# Designing a minibinder against a histone deacetylase from Acidimicrobiales

Target sequence: MTSQPQRVWYVAYGSNVNEQRFLRYLLGDSDHVGARDATPPRRSKWTTAPLQLRFAGESQRWGGGVCFVDPDPLATAYVRAWDITAQQFEDVFAQENRRAIGEPFHWPTVMHSATTIGTSWYAQILPVQLPSIADDQPALTFTWTTRFPLNAPAPAYRDTITSGLADHPDLSPVHIADYLNASIEAEHP

Starting binder sequence: KLTEEELEELYEILEEGDEDKIMEFLEEHGFKLSKEEREEFLDYYDKNSPADVIQFVKNIELGPDHQ

Co-folded model of the target and the binder:
């Protein structure tokens, strides 16, 4: 199979769980170049993934640590899977990694194994197992290859994630706070 | 952040085809590209229109929202 898939589940775990933030990557605005195809996601699904959430680095946009994930069969991350086109996923990746819009992936590789493209923030494209989503559509995220020092998030970045997770039908504000605090506190015992 | 006037200046520089002048413009406006990023940028410039290159520069400048 040499063709790209029509659609993918883009698995968001940080600011992109927030719909208002994520839609900017498709639509564009004064702070986002946008995707070649600005059509909204077909749907989204809240689920969990076997990923360990990390806060690390120092973001110029936010002023503190930002989200990354590591595969971990013993960990649980709350994620929002966005049903978008493969082309849209390429363009979201490009915006997260200081790359030109329109550079295609080699889809047979990226669908089946962790693949590093470039040297920026989220250079590793990572297939993700989503056991609660029973379809053949590939599920992918992107995360770090270059490891940054662990670092707590700035309030604005944390608030953006909290606001996004508040749309989750089964999470309470206390549960969201405990979830994020556990990741932050484990990094700074 | 480049102003509209600075973007128009960059467009004219891109049409001239002088890679040293392009890189000088970017450095003067605060773009700090690694060796690898510079090579990727110049490869893109070689293969694409000035308008496409302007969009690439905007994407570098704007940076990520961080996942």
């Amino acid at each position: 199979m040499t063709s790209q898939p029509q659609r993918v589940w883009y698995v968001a775990y940080g600011s992109n769980v927030n719909e208002q933030r994520f839609l900017r990557y498709l639509l564009g605005d004064s702070d986002h170049v946008g995707a070649r195809d600005a059509t909204p996601p077909r749907r989204s699904k809240w689920t969990t993934a076997p990923l360990q959430l990390r806060f690390a680095g120092e973001s110029q946009r936010w002023g503190g640590g930002v989200c990354f994930v590591d595969p971990d069969p013993l960990a649980t991350a709350y994620v929002r899977a966005w049903d978008i086109t493969a082309q849209q996923f390429e363009d979201v990746f490009a915006q997260e990694n200081r790359r030109a819009i329109g550079e295609p992936f080699h889809w047979p590789t990226v669908m089946h194994s962790a693949t590093t493209i470039g040297t920026s923030w989220y250079a590793q494209i990572l297939p993700v197992q989503l056991p609660s989503i029973a379809d053949d559509q590939p599920a992918l995220t992107f995360t770090w290859t270059t490891r940054f020092p662990l670092n707590a998030p700035a309030p604005a970045y944390r608030d953006t994630i909290t606001s996004g997770l508040a749309d989750h039908p089964d999470l309470s504000p206390v549960h969201i706070a405990d979830y994020l605090n556990a990741s932050i506190e484990a990094e700074h015992p | 952040k480049l102003t509209e006037e600075e973007l128009e200046e960059l467009y004219e520089i891109l049409e001239e085809g002088d890679e040293d002048k392009i890189m000088e413009f970017l450095e003067e406006h605060g773009f700090k590209l690694s060796k690898e990023e510079r090579e990727e940028f110049l490869d893109y410039y070689d293969k694409n229109s000035p308008a496409d290159v302007i969009q690439f520069v905007k994407n570098i400048e704007l940076g990520p929202d961080h996942q």

All structures and binding effects described here come from computation, and none has been measured.

## The binder's helices and last residue

The first round makes D43S in binder helix 3, where the aspartate has no lasting contact with the target. Predicted affinity decreases sharply, and the calculation can no longer place the binder reliably. Contacts don't explain the loss, though D43 may support the binder's own fold.

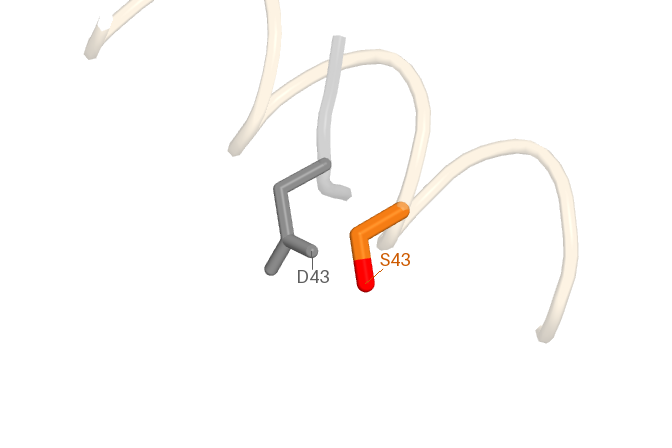
D43S, with the old side chain in gray and the new one in orange; target residues, blue in these close-ups, are too distant to appear here. Throughout, dashed lines are the polar contacts of just the one model drawn; the description keeps to bonds found in a majority of the models.

In helix 4, F56L replaces a ring that rests against the target's R99 and A100. Predicted binding is essentially unchanged, so the parent sequence stays. Leucine covers the same residues, which suggests that hydrophobic contact is enough here without an aromatic ring.

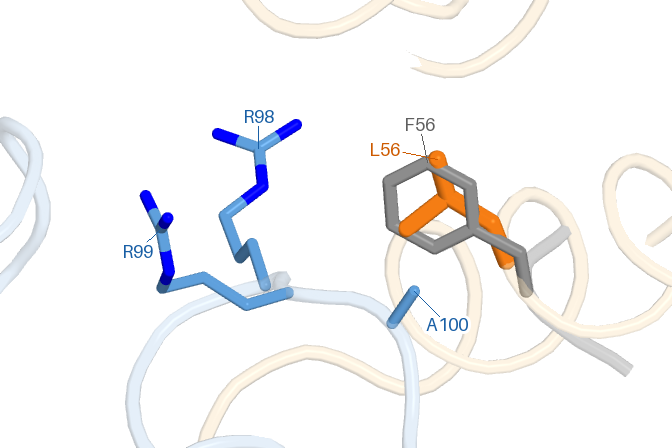
F56L beside target residues R98, R99 and A100.

Q67V changes the end of the binder's tail. The glutamine hydrogen-bonds to the target's Y10, T141 and F142 backbone and lies against Y13 and Y122, while its own backbone bonds to target residues G14 through N16 and E96. The mutation underperforms in silico, leaving the binding mode uncertain. Valine is short and nonpolar, so it probably cannot replace the amide's reach and hydrogen bonds.

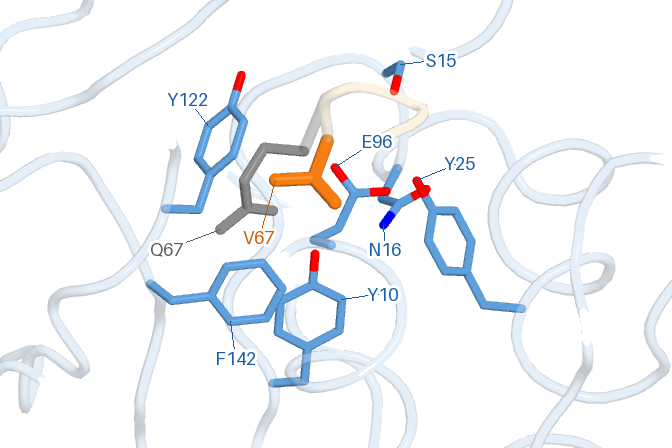
Q67V among target residues including Y10, S15, N16, Y122 and F142.

F56W returns to the phenylalanine lying against the target's R99 and A100. This variant is predicted to bind worse, with no dependable placement on the target. Since leucine is tolerated, the likely problem is that tryptophan is too bulky for the space.

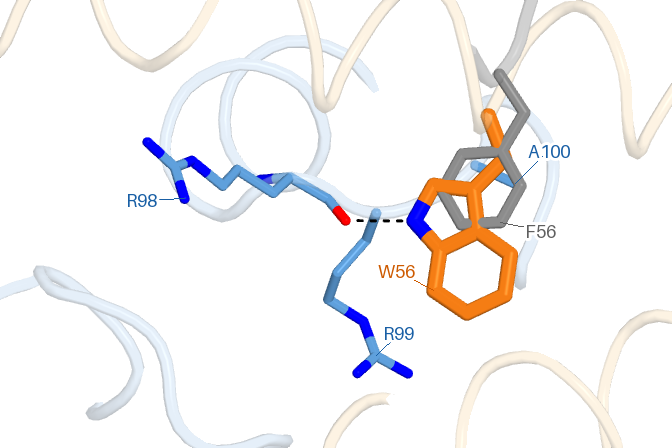
F56W beside target residues R98, R99 and A100.

Back in helix 3, Y44K replaces a tyrosine that leans on the target's A100. The calculation strongly disfavors it and settles on no clear complex. A flexible, charged lysine is probably a poor cover for alanine's methyl group, and it adds positive charge near the target's R98 and R99.

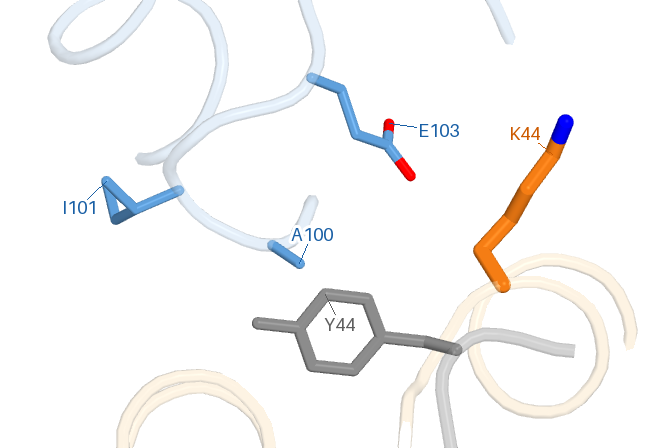
Y44K near target residues A100, I101 and E103.

I60V removes a single carbon from a helix 4 residue that only grazes the target's R98. The predicted effect is strongly negative, and the binder's position becomes uncertain. So faint a contact hardly explains this, but isoleucine may be needed for packing within the binder.

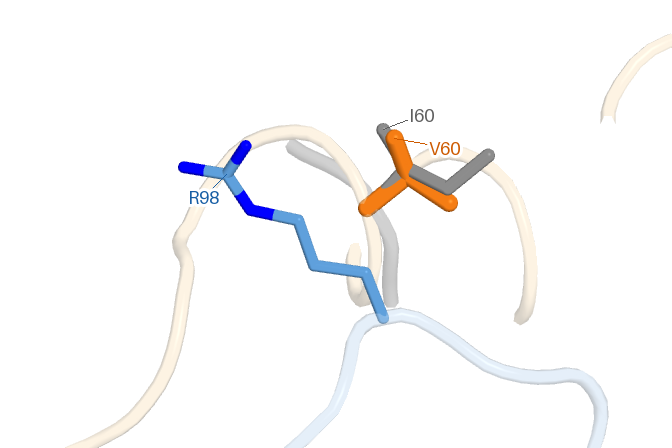
I60V next to the target's R98.

## Around the target's R98–E103 stretch

F31V shrinks a binder loop residue that makes no persistent contact with the target. Predicted affinity increases, and this variant becomes the parent sequence. Valine also stays clear of the target, but the backbone of its neighbor K32 gains a hydrogen bond to the target's R98, while binder K1 loses one to the target's S30. The benefit seems indirect, perhaps from the loop settling differently.

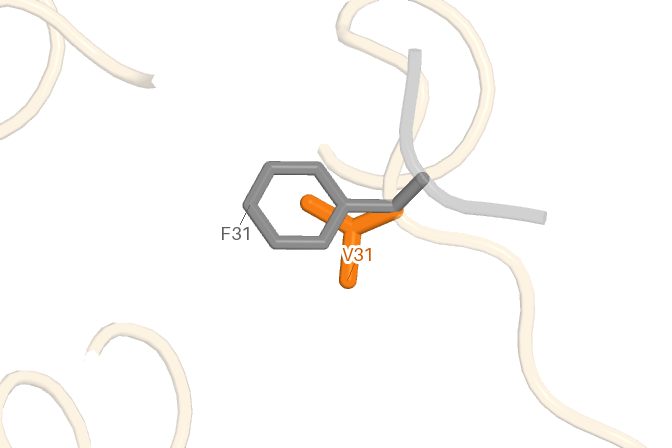
F31V, with no target residue close enough to show.

D52H changes a helix 4 aspartate that likewise has no regular partner on the target. The variant is predicted to bind much worse. Histidine finds no partner either, and elsewhere the binder's K1 loses its salt bridge to target D31 and its Q55 leaves target V33. The cause is unclear, though a larger side chain without the negative charge may disturb the helix.

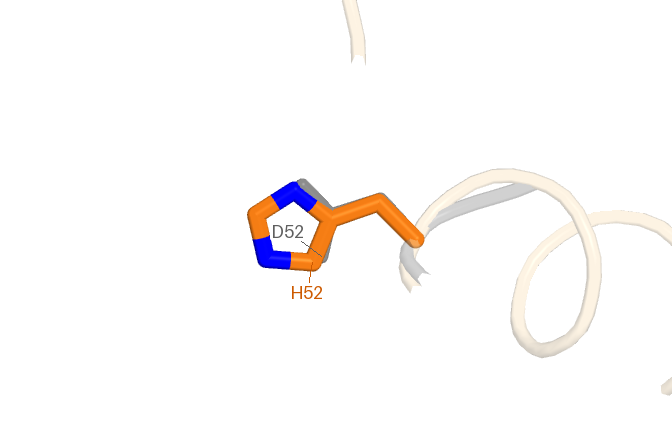
D52H, with no target residue near enough to be drawn.

N59F alters a helix 4 asparagine that sits against the target's V33 and Q95 and hydrogen-bonds to the backbone of A94 and R99. Predicted affinity falls steeply, and no trustworthy arrangement of the complex emerges. A phenyl ring cannot make those bonds and probably crowds a site suited to a small amide.

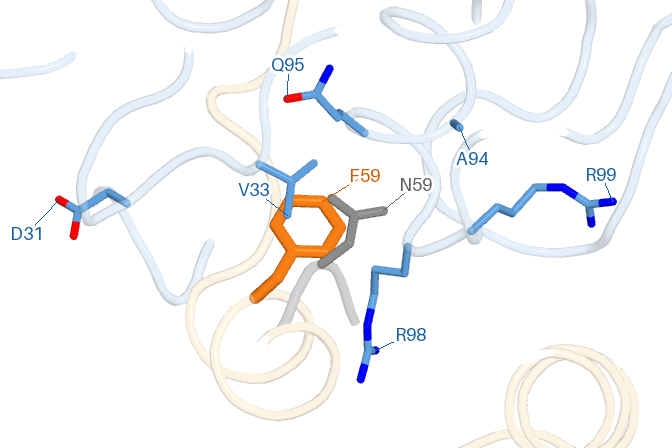
N59F among target residues including V33, A94, Q95 and R99.

In helix 3, E40Y replaces a glutamate that forms a salt bridge with the target's R99 but also sits near the like charge of its E103. The mutation outperforms in silico and joins F31V in the parent sequence. Tyrosine lies against R99 and E103 and hydrogen-bonds to E103 and the A100 backbone, while binder E36 takes over the salt bridge to R99. The gain plausibly comes from exchanging charge repulsion for packing and hydrogen bonding.

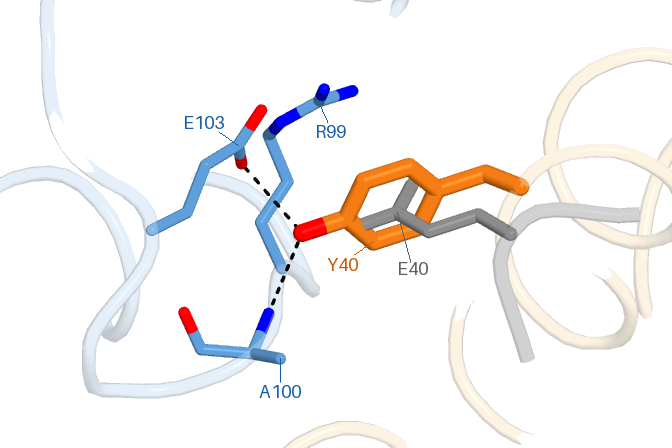
E40Y with target residues R99, A100 and E103.

## The tail and its supporting helices

G63P falls at the start of the tail, where the glycine backbone hydrogen-bonds to the target's R61. The predicted effect is negative. Proline keeps that bond and adds contact with R61, but binder L62 loses its own backbone bond to this arginine, and binder E36 parts from target R99 and T119. The rigid ring may restrict a turn that needs glycine's freedom.

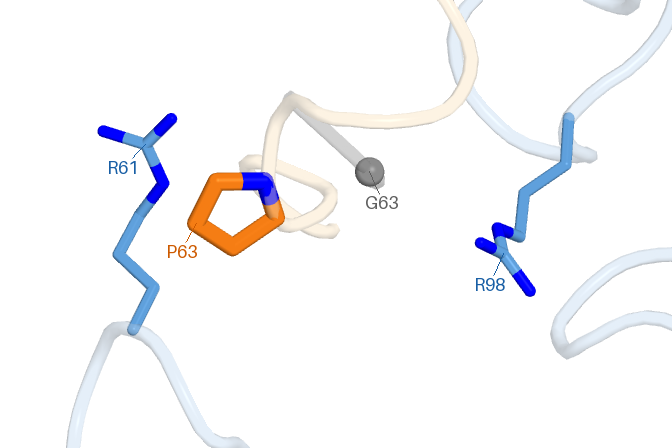
G63P near target residues R61 and R98.

D65E lengthens a tail residue that forms salt bridges with the target's R21 and R61, hydrogen-bonds to H32 and bonds through its backbone to W62. Predicted affinity decreases greatly. Glutamate keeps the salt bridges and touches target Y25, but the hydrogen bond to H32 disappears, as do backbone bonds from binder G63 to target R61 and from binder Q67 to target S15. The extra carbon probably pushes the tail out of alignment.

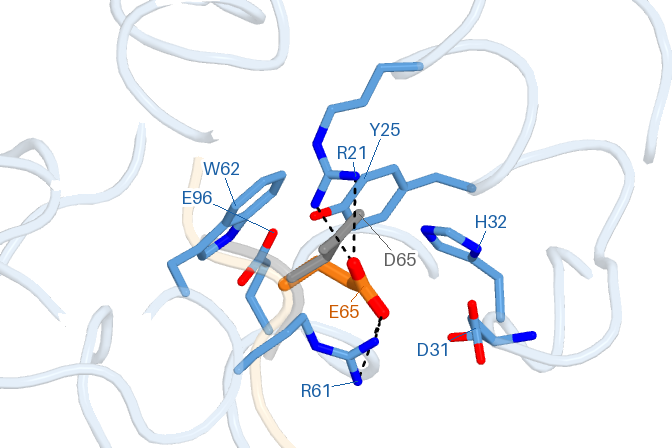
D65E among target residues including R21, Y25, H32 and R61.

E37D shortens the helix 3 glutamate that pairs with the target's R98. It is heavily disfavored by the calculation. Aspartate merely brushes target T119, and the salt bridge is gone, along with the bond from binder K32 to R98 and those from binder E36 to R99 and T119. The charge is unchanged, so the shorter reach is the likely cause.

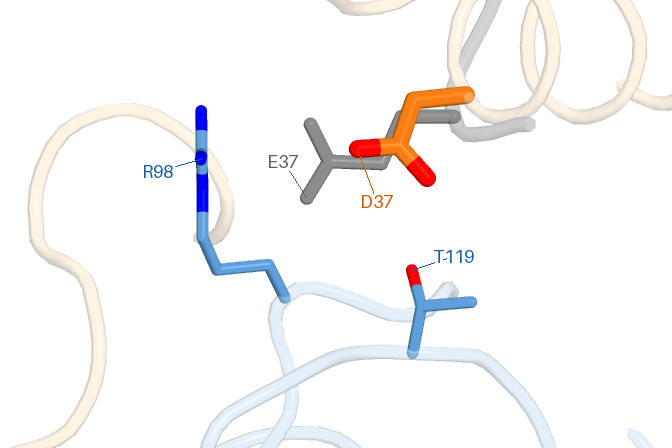
E37D with target residues R98 and T119.

At the end of helix 4, L62W enlarges a leucine that nestles against the target's D31 and H32 and bonds through its backbone to R61. The variant underperforms the parent sequence in silico. Tryptophan keeps these contacts and spreads onto target S30 and V33, but binder Q67 loses hydrogen bonds to target Y13 and S15. The added bulk may shift the tail enough to outweigh the wider contact.

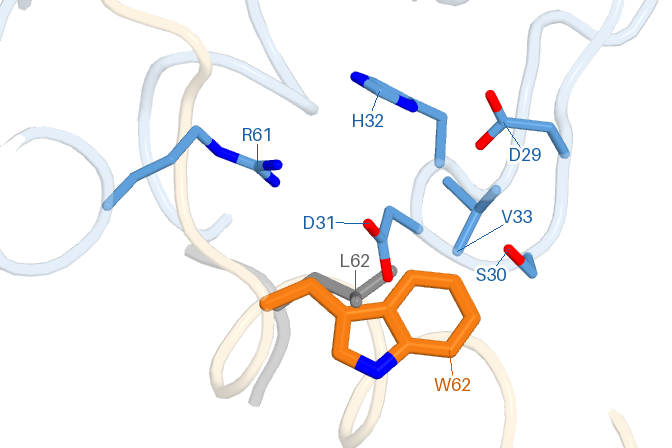
L62W beside target residues S30, D31, H32, V33 and R61.

H66I replaces a tail histidine enclosed by the target's W62, V66, W121, Y122 and Y157 and hydrogen-bonded to S59 and Y122. Binding is predicted to be far worse. Of the old contacts, isoleucine retains only packing against Y157 and a backbone bond to E96. This largely aromatic pocket appears to need a flat ring that can also hydrogen-bond.

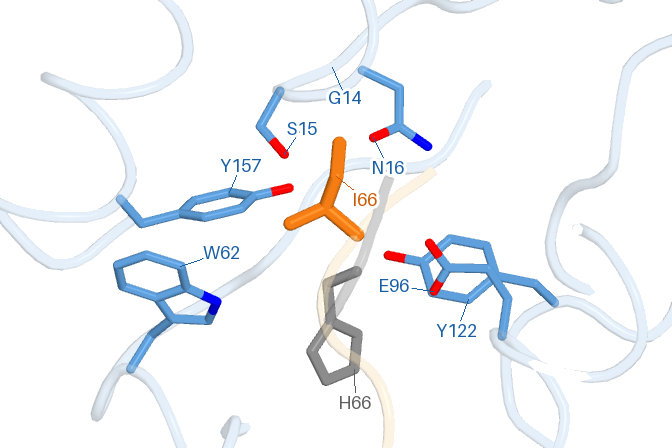
H66I among target residues including W62, E96, Y122 and Y157.

D65N removes the charge from the aspartate that pairs with the target's R21 and R61 and hydrogen-bonds to H32. The calculation favors the mutation, and it is carried forward. The salt bridges go, but asparagine keeps the H32 bond, touches Y25 and hydrogen-bonds to R61 and the backbone of target D31. Set beside D65E, this suggests that length and hydrogen-bond geometry matter more here than charge. An amide can donate bonds as well as accept them, and may also be more comfortable near the target's acidic D31 and E96.

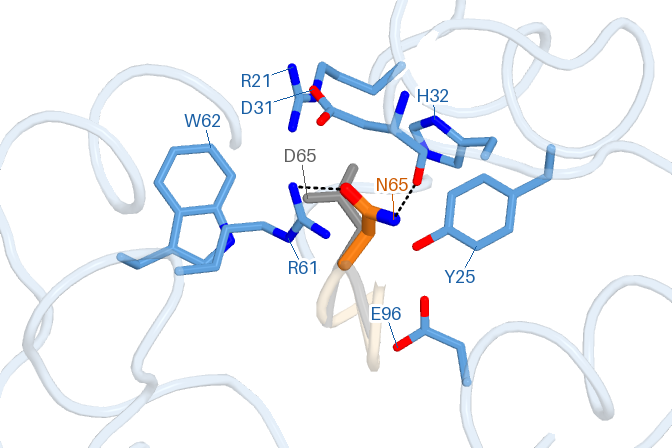
D65N among target residues including R21, Y25, D31, H32 and R61.

## The whole interface

The best design combines F31V, E40Y and D65N. It is predicted to bind far better than the starting design, and its interface is modelled with confidence.

Final binder sequence: KLTEEELEELYEILEEGDEDKIMEFLEEHGVKLSKEEREYFLDYYDKNSPADVIQFVKNIELGPNHQ

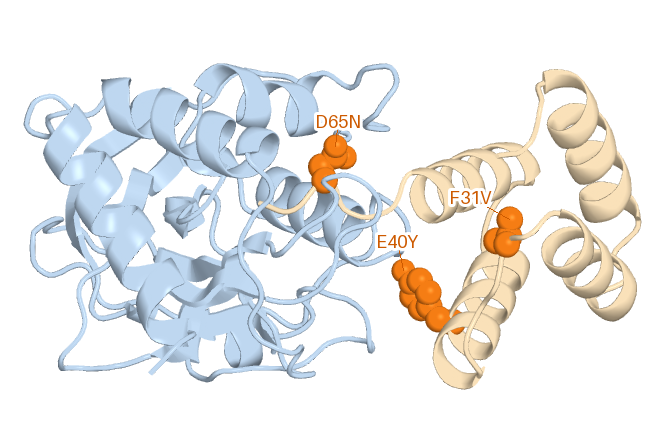
The final complex, with the target in pale blue, the binder in pale orange and the mutated side chains as orange spheres.

The predictions favor a binder that fits its tail into the target's aromatic pocket while its helices hold the stretch from R98 to E103. In the tail, they favor flexible glycine at 63, a short neutral amide at 65, histidine's polar ring at 66 and glutamine's longer amide at 67.

On the binder's helices, the calculations prefer a full-length glutamate at 37 to reach target R98, and tyrosines at 40 and 44 to cover target R99, A100 and E103. Position 56 takes a moderately sized hydrophobic residue, either phenylalanine or leucine. Asparagine at 59 bonds to the target's backbone, and leucine at 62 fits against target D31 and H32. Away from direct contact, valine is preferred to phenylalanine at 31.

The predictions argue against extra bulk at binder positions 56, 59, 62 and 65, proline at 63, lysine at 44, and branched nonpolar residues at 66 or 67. They also favor keeping the binder's D43, D52 and I60, which hardly meet the target yet are each predicted to cost a great deal of affinity under the mutations tried.